# Reshaping a minibinder against ribosomal protein uL23

Target, bacterial large ribosomal subunit protein uL23: MPVATFDPTIHILKPLMTERSTLLKEQFNQYVFAVLPTSTKTDVKRAVEELFKVKVSAVRTMNVKGKFRRFGKGGGFKSDWKKAIVTLKTGDKIELVDQVS

Starting binder, a helical protein of 94 residues: DKYDKIFKILLKFRKKFVKLLRKMGPGNDPKYVRYFLSIMMLIQMYPLKDVKKLLKLIKKFEKKILKAIKENPKKIEKLFKEFIKKVKEILKQQ

Backbone model:
């Protein structure tokens, strides 16, 4: 029985850069991503490992509701998304900025 | 917010790119997703001063890259590398 194909390209939507996420990266080797609401912890782990060729030791996820601001028509409409905090194996890093060099 | 607009445009571009590339046969190459993630990281690393210039650049490369999928797939990687370089240039200016 062939194994179902896993698509690593659809789960990781964007990296999140905040003061907290910067601290997590520097101090705990943890990377924060927005991921699909339907992505499981296992989906995120596999996607990160395949995209970046790293080993993931842990994944935490939390659902985030998209906001429609009470300004009505003035604000952007945010879709629901999931936040994932990915802990890498000691020694592994993700270096997104250096891919061009 | 200005970041939200830029990221919505980039995610929409990525969705079109992935869909079109999948239709063309070889499937998605993880490196292209890494290119999109790199661009999004760069945008967050620097103060975003010239939103209009960055949006024009993104729209320009969206057209070029989506066209290249059909016409000259061998150029796609070069176009992404050029795109990333120009994003860096805009973001690093004062």
């Amino acid at each position: 029985m062939p194994v179902a194909t896993f698509d690593p390209t659809i789960h990781i939507l964007k990296p999140l850069m905040t003061e907290r996420s910067t601290l997590l990266k520097e101090q705990f080797n943890q990377y924060v991503f927005a991921v699909l609401p339907t992505s499981t912890k296992t989906d995120v782990k596999r996607a990160v490992e395949e995209l970046f060729k790293v080993k993931v030791s842990a994944v935490r996820t939390m659902n985030v509701k998209g906001k429609f601001r009470r300004f009505g028509k003035g604000g952007g409409f945010k879709s629901d998304w999931k936040k994932a905090i990915v802990t890498l194996k000691t020694g592994d890093k993700i270096e997104l900025v250096d891919q061009v060099s | 917010d200005k970041y939200d607009k830029i990221f919505k445009i980039l995610l929409k571009f990525r969705k079109k790119f992935v869909k079109l590339l999948r239709k063309m046969g070889p499937g998605n190459d993880p490196k292209y997703v890494r290119y999109f993630l790199s661009i999004m990281m760069l945008i967050q690393m620097y103060p975003l001063k010239d939103v209009k210039k960055l949006l024009k650049l993104i729209k320009k490369f969206e057209k070029k890259i989506l066209k290249a999928i059909k016409e000259n797939p061998k150029k796609i990687e070069k176009l992404f590398k050029e795109f990333i370089k120009k994003v860096k240039e805009i973001l690093k200016q004062q």

The site on uL23 is largely nonpolar. It joins the stretch from D7 to M17, including the short L13–P15 strand, with helical L51 and F52 and the tail around L96 and V97. The binder lays its second helix across this surface, while its first helix runs beside the strand.

Nothing here is measured: the structures and binding outcomes are all predictions. Each design modifies the incumbent, the best design so far, and is compared with it.

## L37V and K81Q

With L37V and K81Q, predicted affinity falls. Binder L37 sits mid-interface against target I12, K14, P15, F52 and L96, and the shorter valine reaches only P15 and F52. Position 81 makes no steady contact before or after, so lost packing at 37 is the likelier cause.

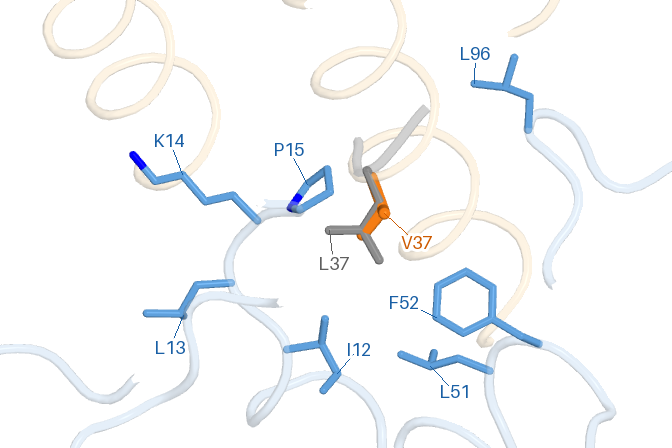
L37V beside target I12, K14, P15, F52 and L96, with the old side chain gray, the new one orange and target residues blue. Here and below, any dashes link polar atoms that lie close in one sampled model; the text counts only contacts that most of the models share.

## Q44I and K88R

Q44I and K88R leave the modelled binder about as sticky as before. The amide of binder Q44 hydrogen-bonds to the backbone of target P15 and M17. Isoleucine cannot, but it lies against both residues in a shifted pose, which may compensate. Position 88 only grazes the target's tail.

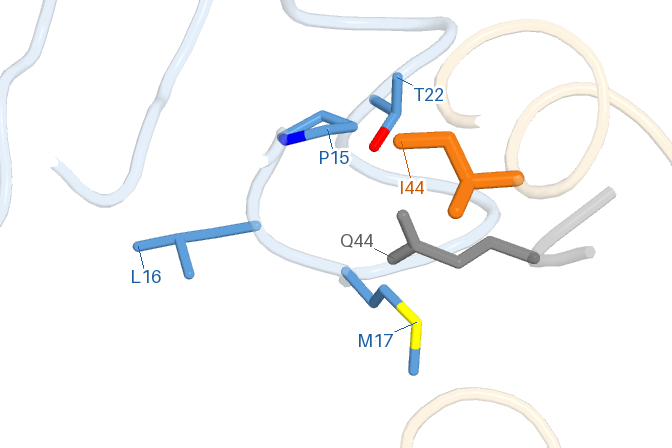
Q44I with target P15, L16 and M17.

## M40R and K81Y

Should M40R and K81Y be made, recognition is expected to deteriorate sharply, and no reliable complex emerges. Binder M40 rests on target K14 and P15, whereas K81 has no steady partner. Arginine at 40 would put positive charge beside the target's lysine, a plausible but unisolated cause.

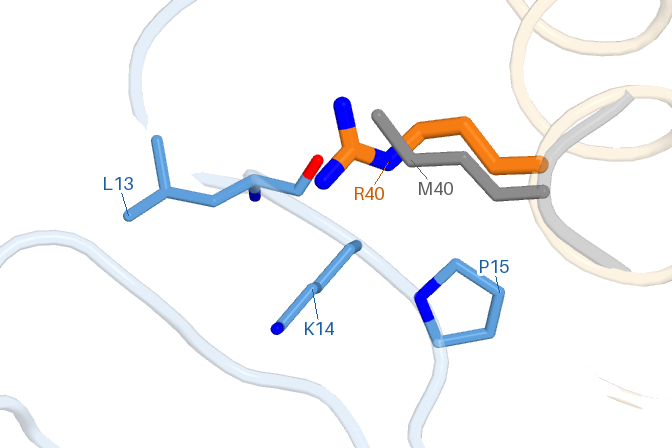
M40R with target L13, K14 and P15.

## S38T and M45E

S38T and M45E roughly match the incumbent's predicted affinity. Binder residue 38 exchanges a hydrogen bond to the backbone of target L96 for nonpolar contact. Residue 45 leaves target V97 for L96 and forms a salt bridge with target K25. The pose shifts, and gains seem to offset losses.

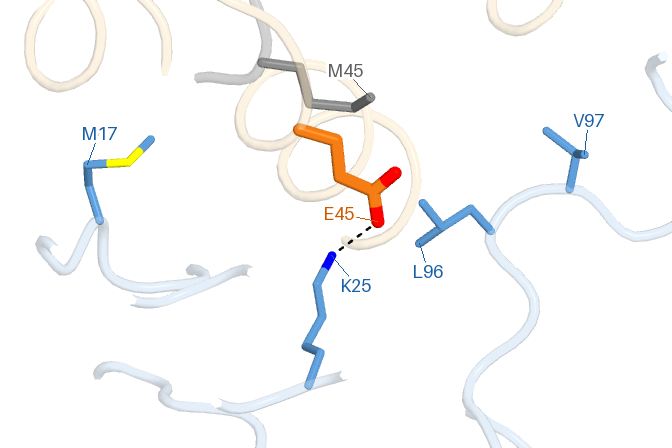
M45E with target M17, K25, L96 and V97.

## V33Q, L37W and Q44L

V33Q, L37W and Q44L make the modelled binder much less sticky. Binder Q33 still meets target T9 and L51, but L44 cannot hydrogen-bond, and bulky W37 trades target I12 and L96 for F33 and I94. The binder moves and its first helix loses strand contacts, suggesting that the indole needs too much room.

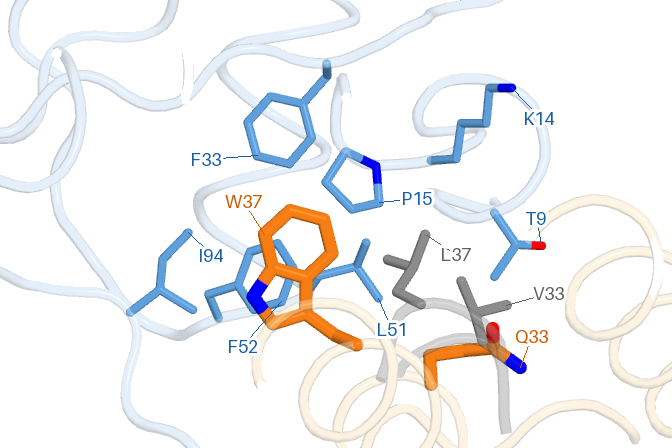
L37W and V33Q with target T9, P15, F33, L51 and F52.

## R14M and P30V

Given R14M and P30V, predicted recognition worsens. Binder R14 donates hydrogen bonds to the backbone of target T9, I12 and L13, while methionine merely brushes T9. The pose shifts, but valine at 30 keeps proline's contact with target L51, so the missing guanidinium is the stronger suspect.

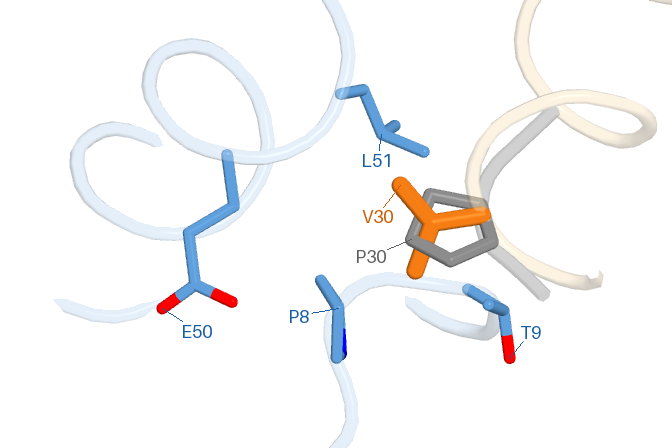
P30V with target P8, T9, E50 and L51.

## D4E and L37H

Computed affinity drops with D4E and L37H, even though binder E4 gains a salt bridge to target K78. In a shifted pose, H37 touches target P15, F33 and F52 but loses I12, K14 and L96. A polar ring probably suits this greasy hollow poorly.

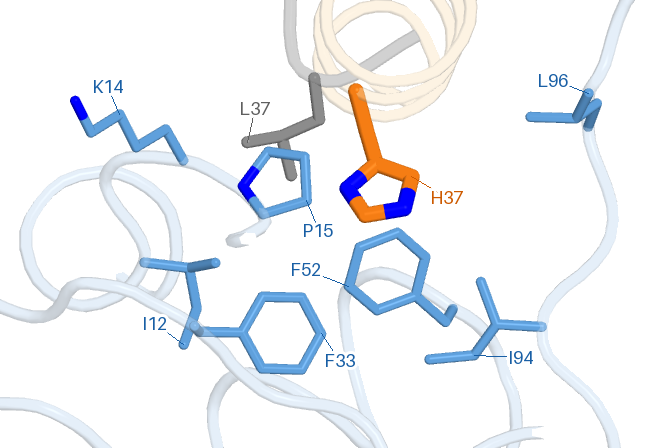
L37H with target I12, P15, F33, F52 and L96.

## R22I, V33R and L37M

R22I, V33R and L37M render the binder far less sticky in the model. Binder I22 loses the salt bridge to target D7. M37 keeps most of leucine's partners, and R33 bonds to the backbone of target T9 and I12. As the pose moves, binder R14 loses its bond to T9, so the arginines may be competing.

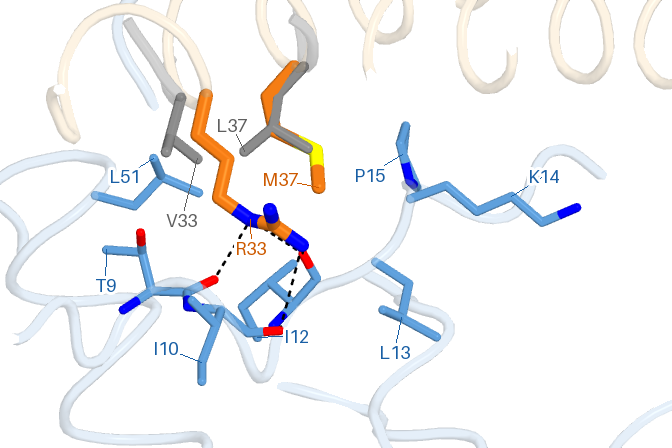
L37M and V33R with target T9, I12, K14, P15 and L51.

## K5I and V18I

With K5I and V18I, recognition is predicted to improve, and this becomes the incumbent. Both lie in the binder's first helix, where I5 makes no steady contact and I18 just reaches target T9. Binder R22 gains a hydrogen bond to T9 as binder N28 loses its packing there. These small differences do not clearly explain the gain.

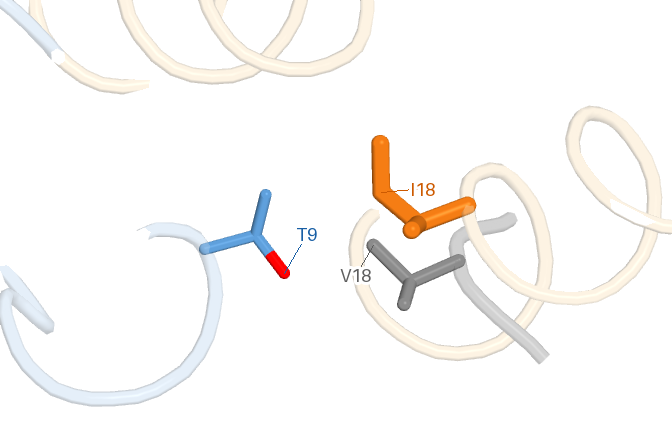
V18I with target T9.

## D1E, D29Y and Q44N

D1E, D29Y and Q44N lower predicted affinity. Binder E1 gains a salt bridge to target R69, and position 29 still only skims target T9. N44, a methylene shorter than glutamine, touches target M17 but loses the backbone bonds. Unlike the earlier isoleucine, it adds no packing on P15 in return.

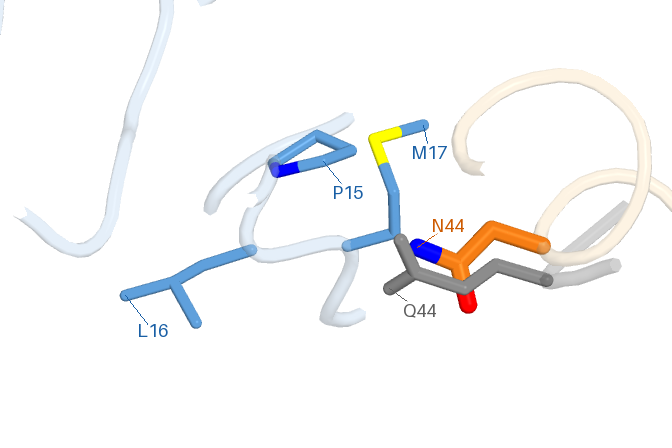
Q44N with target P15, L16 and M17.

## L37E and I84V

L37E and I84V leave the modelled binder far less sticky, with no dependable pose. Burying a carboxylate at 37, among target I12, P15 and F52, is probably costly. Binder I84, in the fourth helix, contacts target V100 in the incumbent, so shortening it may contribute.

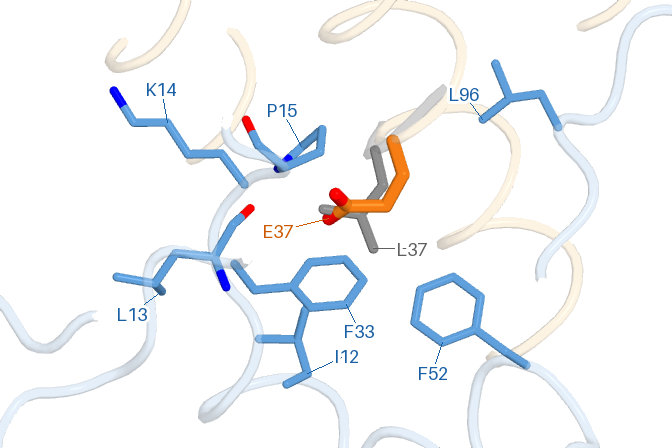
L37E with target I12, P15, F52 and L96.

## R22S and R34S

Make R22S and R34S, and predicted recognition deteriorates badly. Binder S22 cannot reach target D7 or T9. Binder R34 bonds to the backbone of target L51 and lies along L51, F52 and Q99, while serine retains only packing on L51. The pose shifts, consistent with losing long polar anchors.

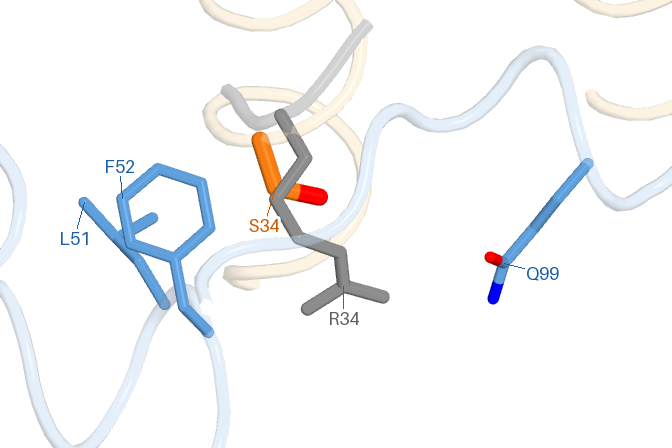
R34S with target L51, F52 and Q99.

## R34K, Y35W and Q44R

R34K, Y35W and Q44R greatly reduce predicted affinity. Binder K34 keeps the charge but loses the backbone bond to target L51 and contact with F52 and Q99. W35 meets target V100 as tyrosine does, and R44 bonds to target M17 but not P15. Charge alone seems insufficient at 34, although the changes cannot be separated.

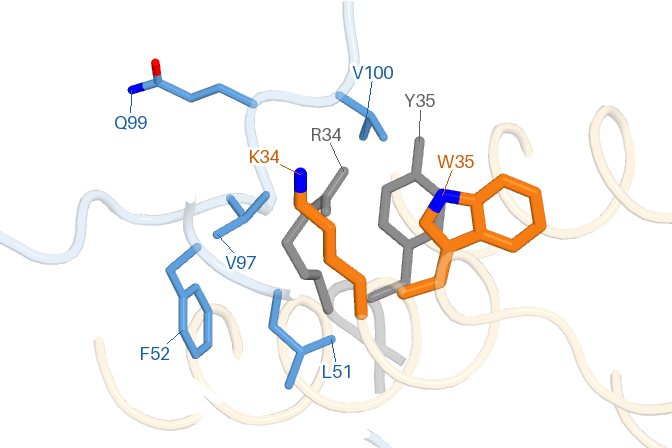
R34K and Y35W with target L51, F52, Q99 and V100.

## M41A and L42I

M41A and L42I make the modelled binder stickier, and both are carried forward. Binder A41 gives up target P15 and V97 but keeps M17 and L96, while I42 picks up V97, which L42 does not steadily touch in the incumbent. A small, helix-favoring residue beside a branched one may seat the helix better, but neither is tested alone.

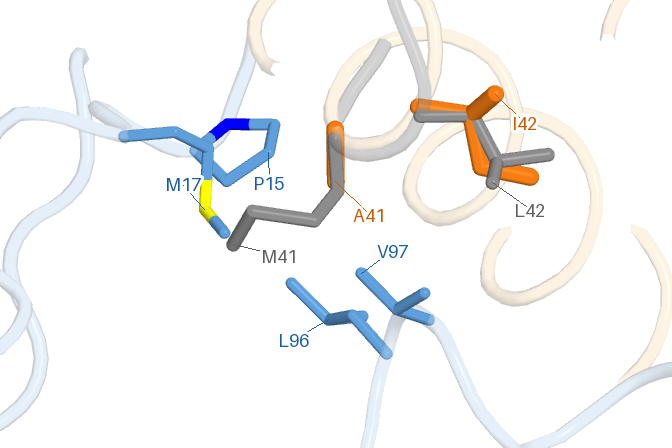
M41A and L42I with target P15, M17, L96 and V97.

## K8N and M24L

With K8N and M24L, recognition is expected to continue essentially unaltered. Neither first-helix position holds steady contact with the target, before or after. The incumbent stays.

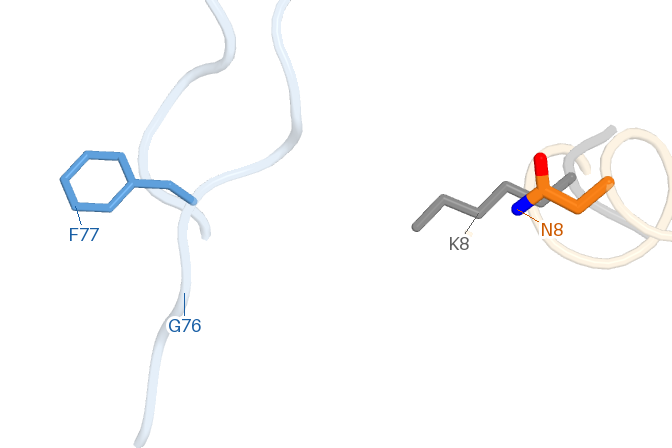
K8N with target G76 and F77.

## K8E and I84L

K8E and I84L give about the same predicted affinity, so neither is kept. Reversing the charge at binder position 8 creates no contact, and L84 meets target V100 as isoleucine does. Binder R34 gains a hydrogen bond to target Q99 while binder K88 loses one to V100, apparently an even trade.

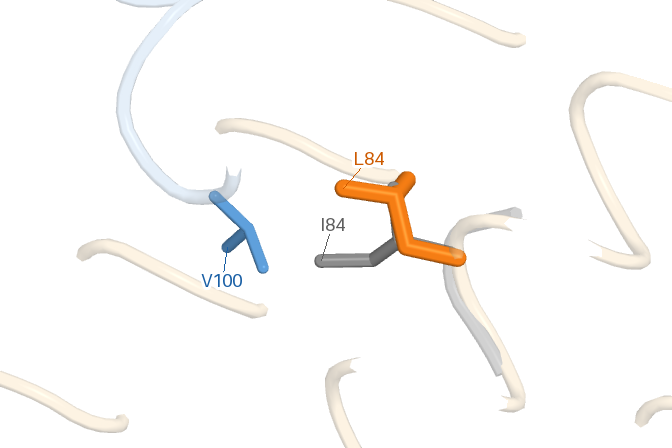
I84L with target V100.

## L11D, L37P and K85G

L11D, L37P and K85G render the modelled binder much less sticky. Binder D11 loses target L13, P37 retains only target F52, and position 85 remains marginal. Proline and glycine also tend to destabilize helices, so the fold may suffer along with the packing.

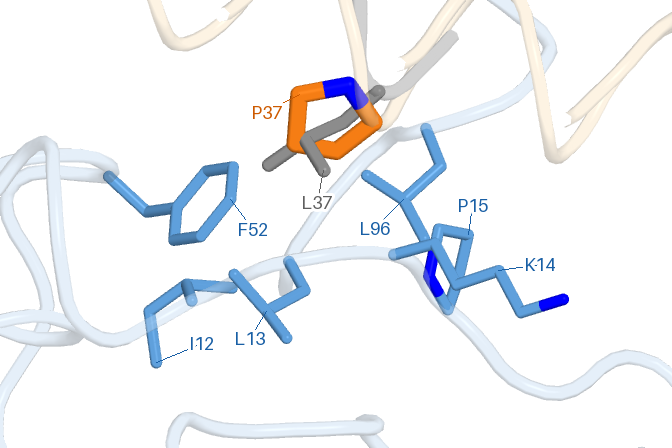
L37P with target I12, K14, P15 and F52.

## D1S, M24Q and M45Q

Should D1S, M24Q and M45Q be made, predicted recognition improves, giving a new incumbent. Binder positions 1 and 24 have no steady target contact. Residue 45 moves from target M17 to V97. Together with the earlier glutamate, this suggests that 45 tolerates polar groups, but the contacts do not explain the gain.

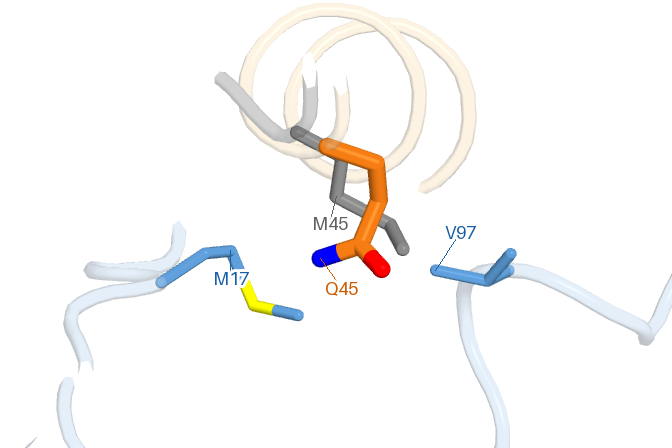
M45Q with target M17 and V97.

## R22H and Q44F

R22H and Q44F decrease predicted affinity. Binder H22, shorter than arginine and mostly uncharged, loses target D7 and T9. F44 rests on target M17 without backbone bonds or packing on P15. Either loss could be responsible.

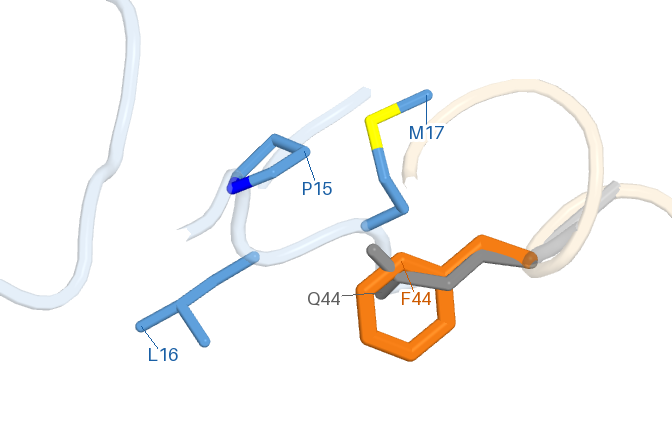
Q44F with target P15, L16 and M17.

## The resulting binder

The best design carries D1S, K5I, V18I, M24Q, M41A, L42I and M45Q. It is predicted to bind far better than the start, with a confidently modelled interface.

Final sequence: SKYDIIFKILLKFRKKFIKLLRKQGPGNDPKYVRYFLSIMAIIQQYPLKDVKKLLKLIKKFEKKILKAIKENPKKIEKLFKEFIKKVKEILKQQ

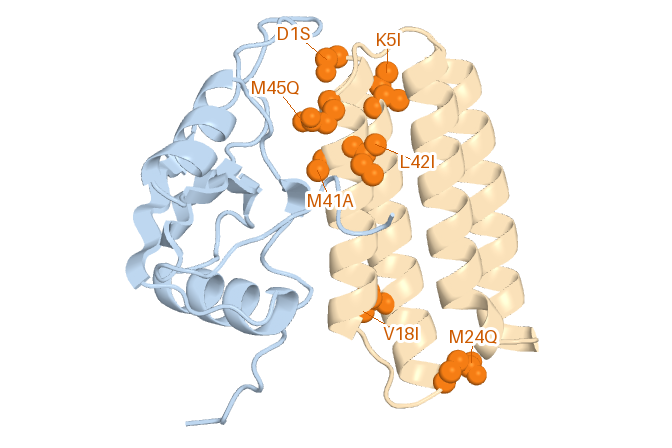
The final complex, with the target pale blue, the binder pale orange and side chains that differ from the start as orange spheres.

## What uL23 wants from a binder

The predictions favor a nonpolar center ringed by hydrogen bonds to the target's backbone. Since changes always come in groups, each preference is an inference.

At the center, binder L37 fits against target I12, K14 and F52, and every design replacing it fares worse, even with methionine. Binder M40, F7 and L11 cover the target's L13–P15 strand, while binder P30 and V33 meet target L51. Toward the target's tail, the favored pairing is small A41 with branched I42, alongside a polar Q45. The binder's fourth helix adds contact with target V100 through K81, I84 and K88.

Around the rim, the predictions favor arginine at binder 14 for the backbone of target T9 and I12, at 22 for D7 and T9, and at 34 for the L51 backbone. Binder Q44 and S38 bond to the backbone at target P15/M17 and L96 respectively, although designs with I44 or T38 hold level.

The predictions argue against charge at binder 11, 37 or 40, rings or proline at 37, and shortening the anchoring arginines. New peripheral salt bridges do not appear to make up for lost central packing or backbone bonds.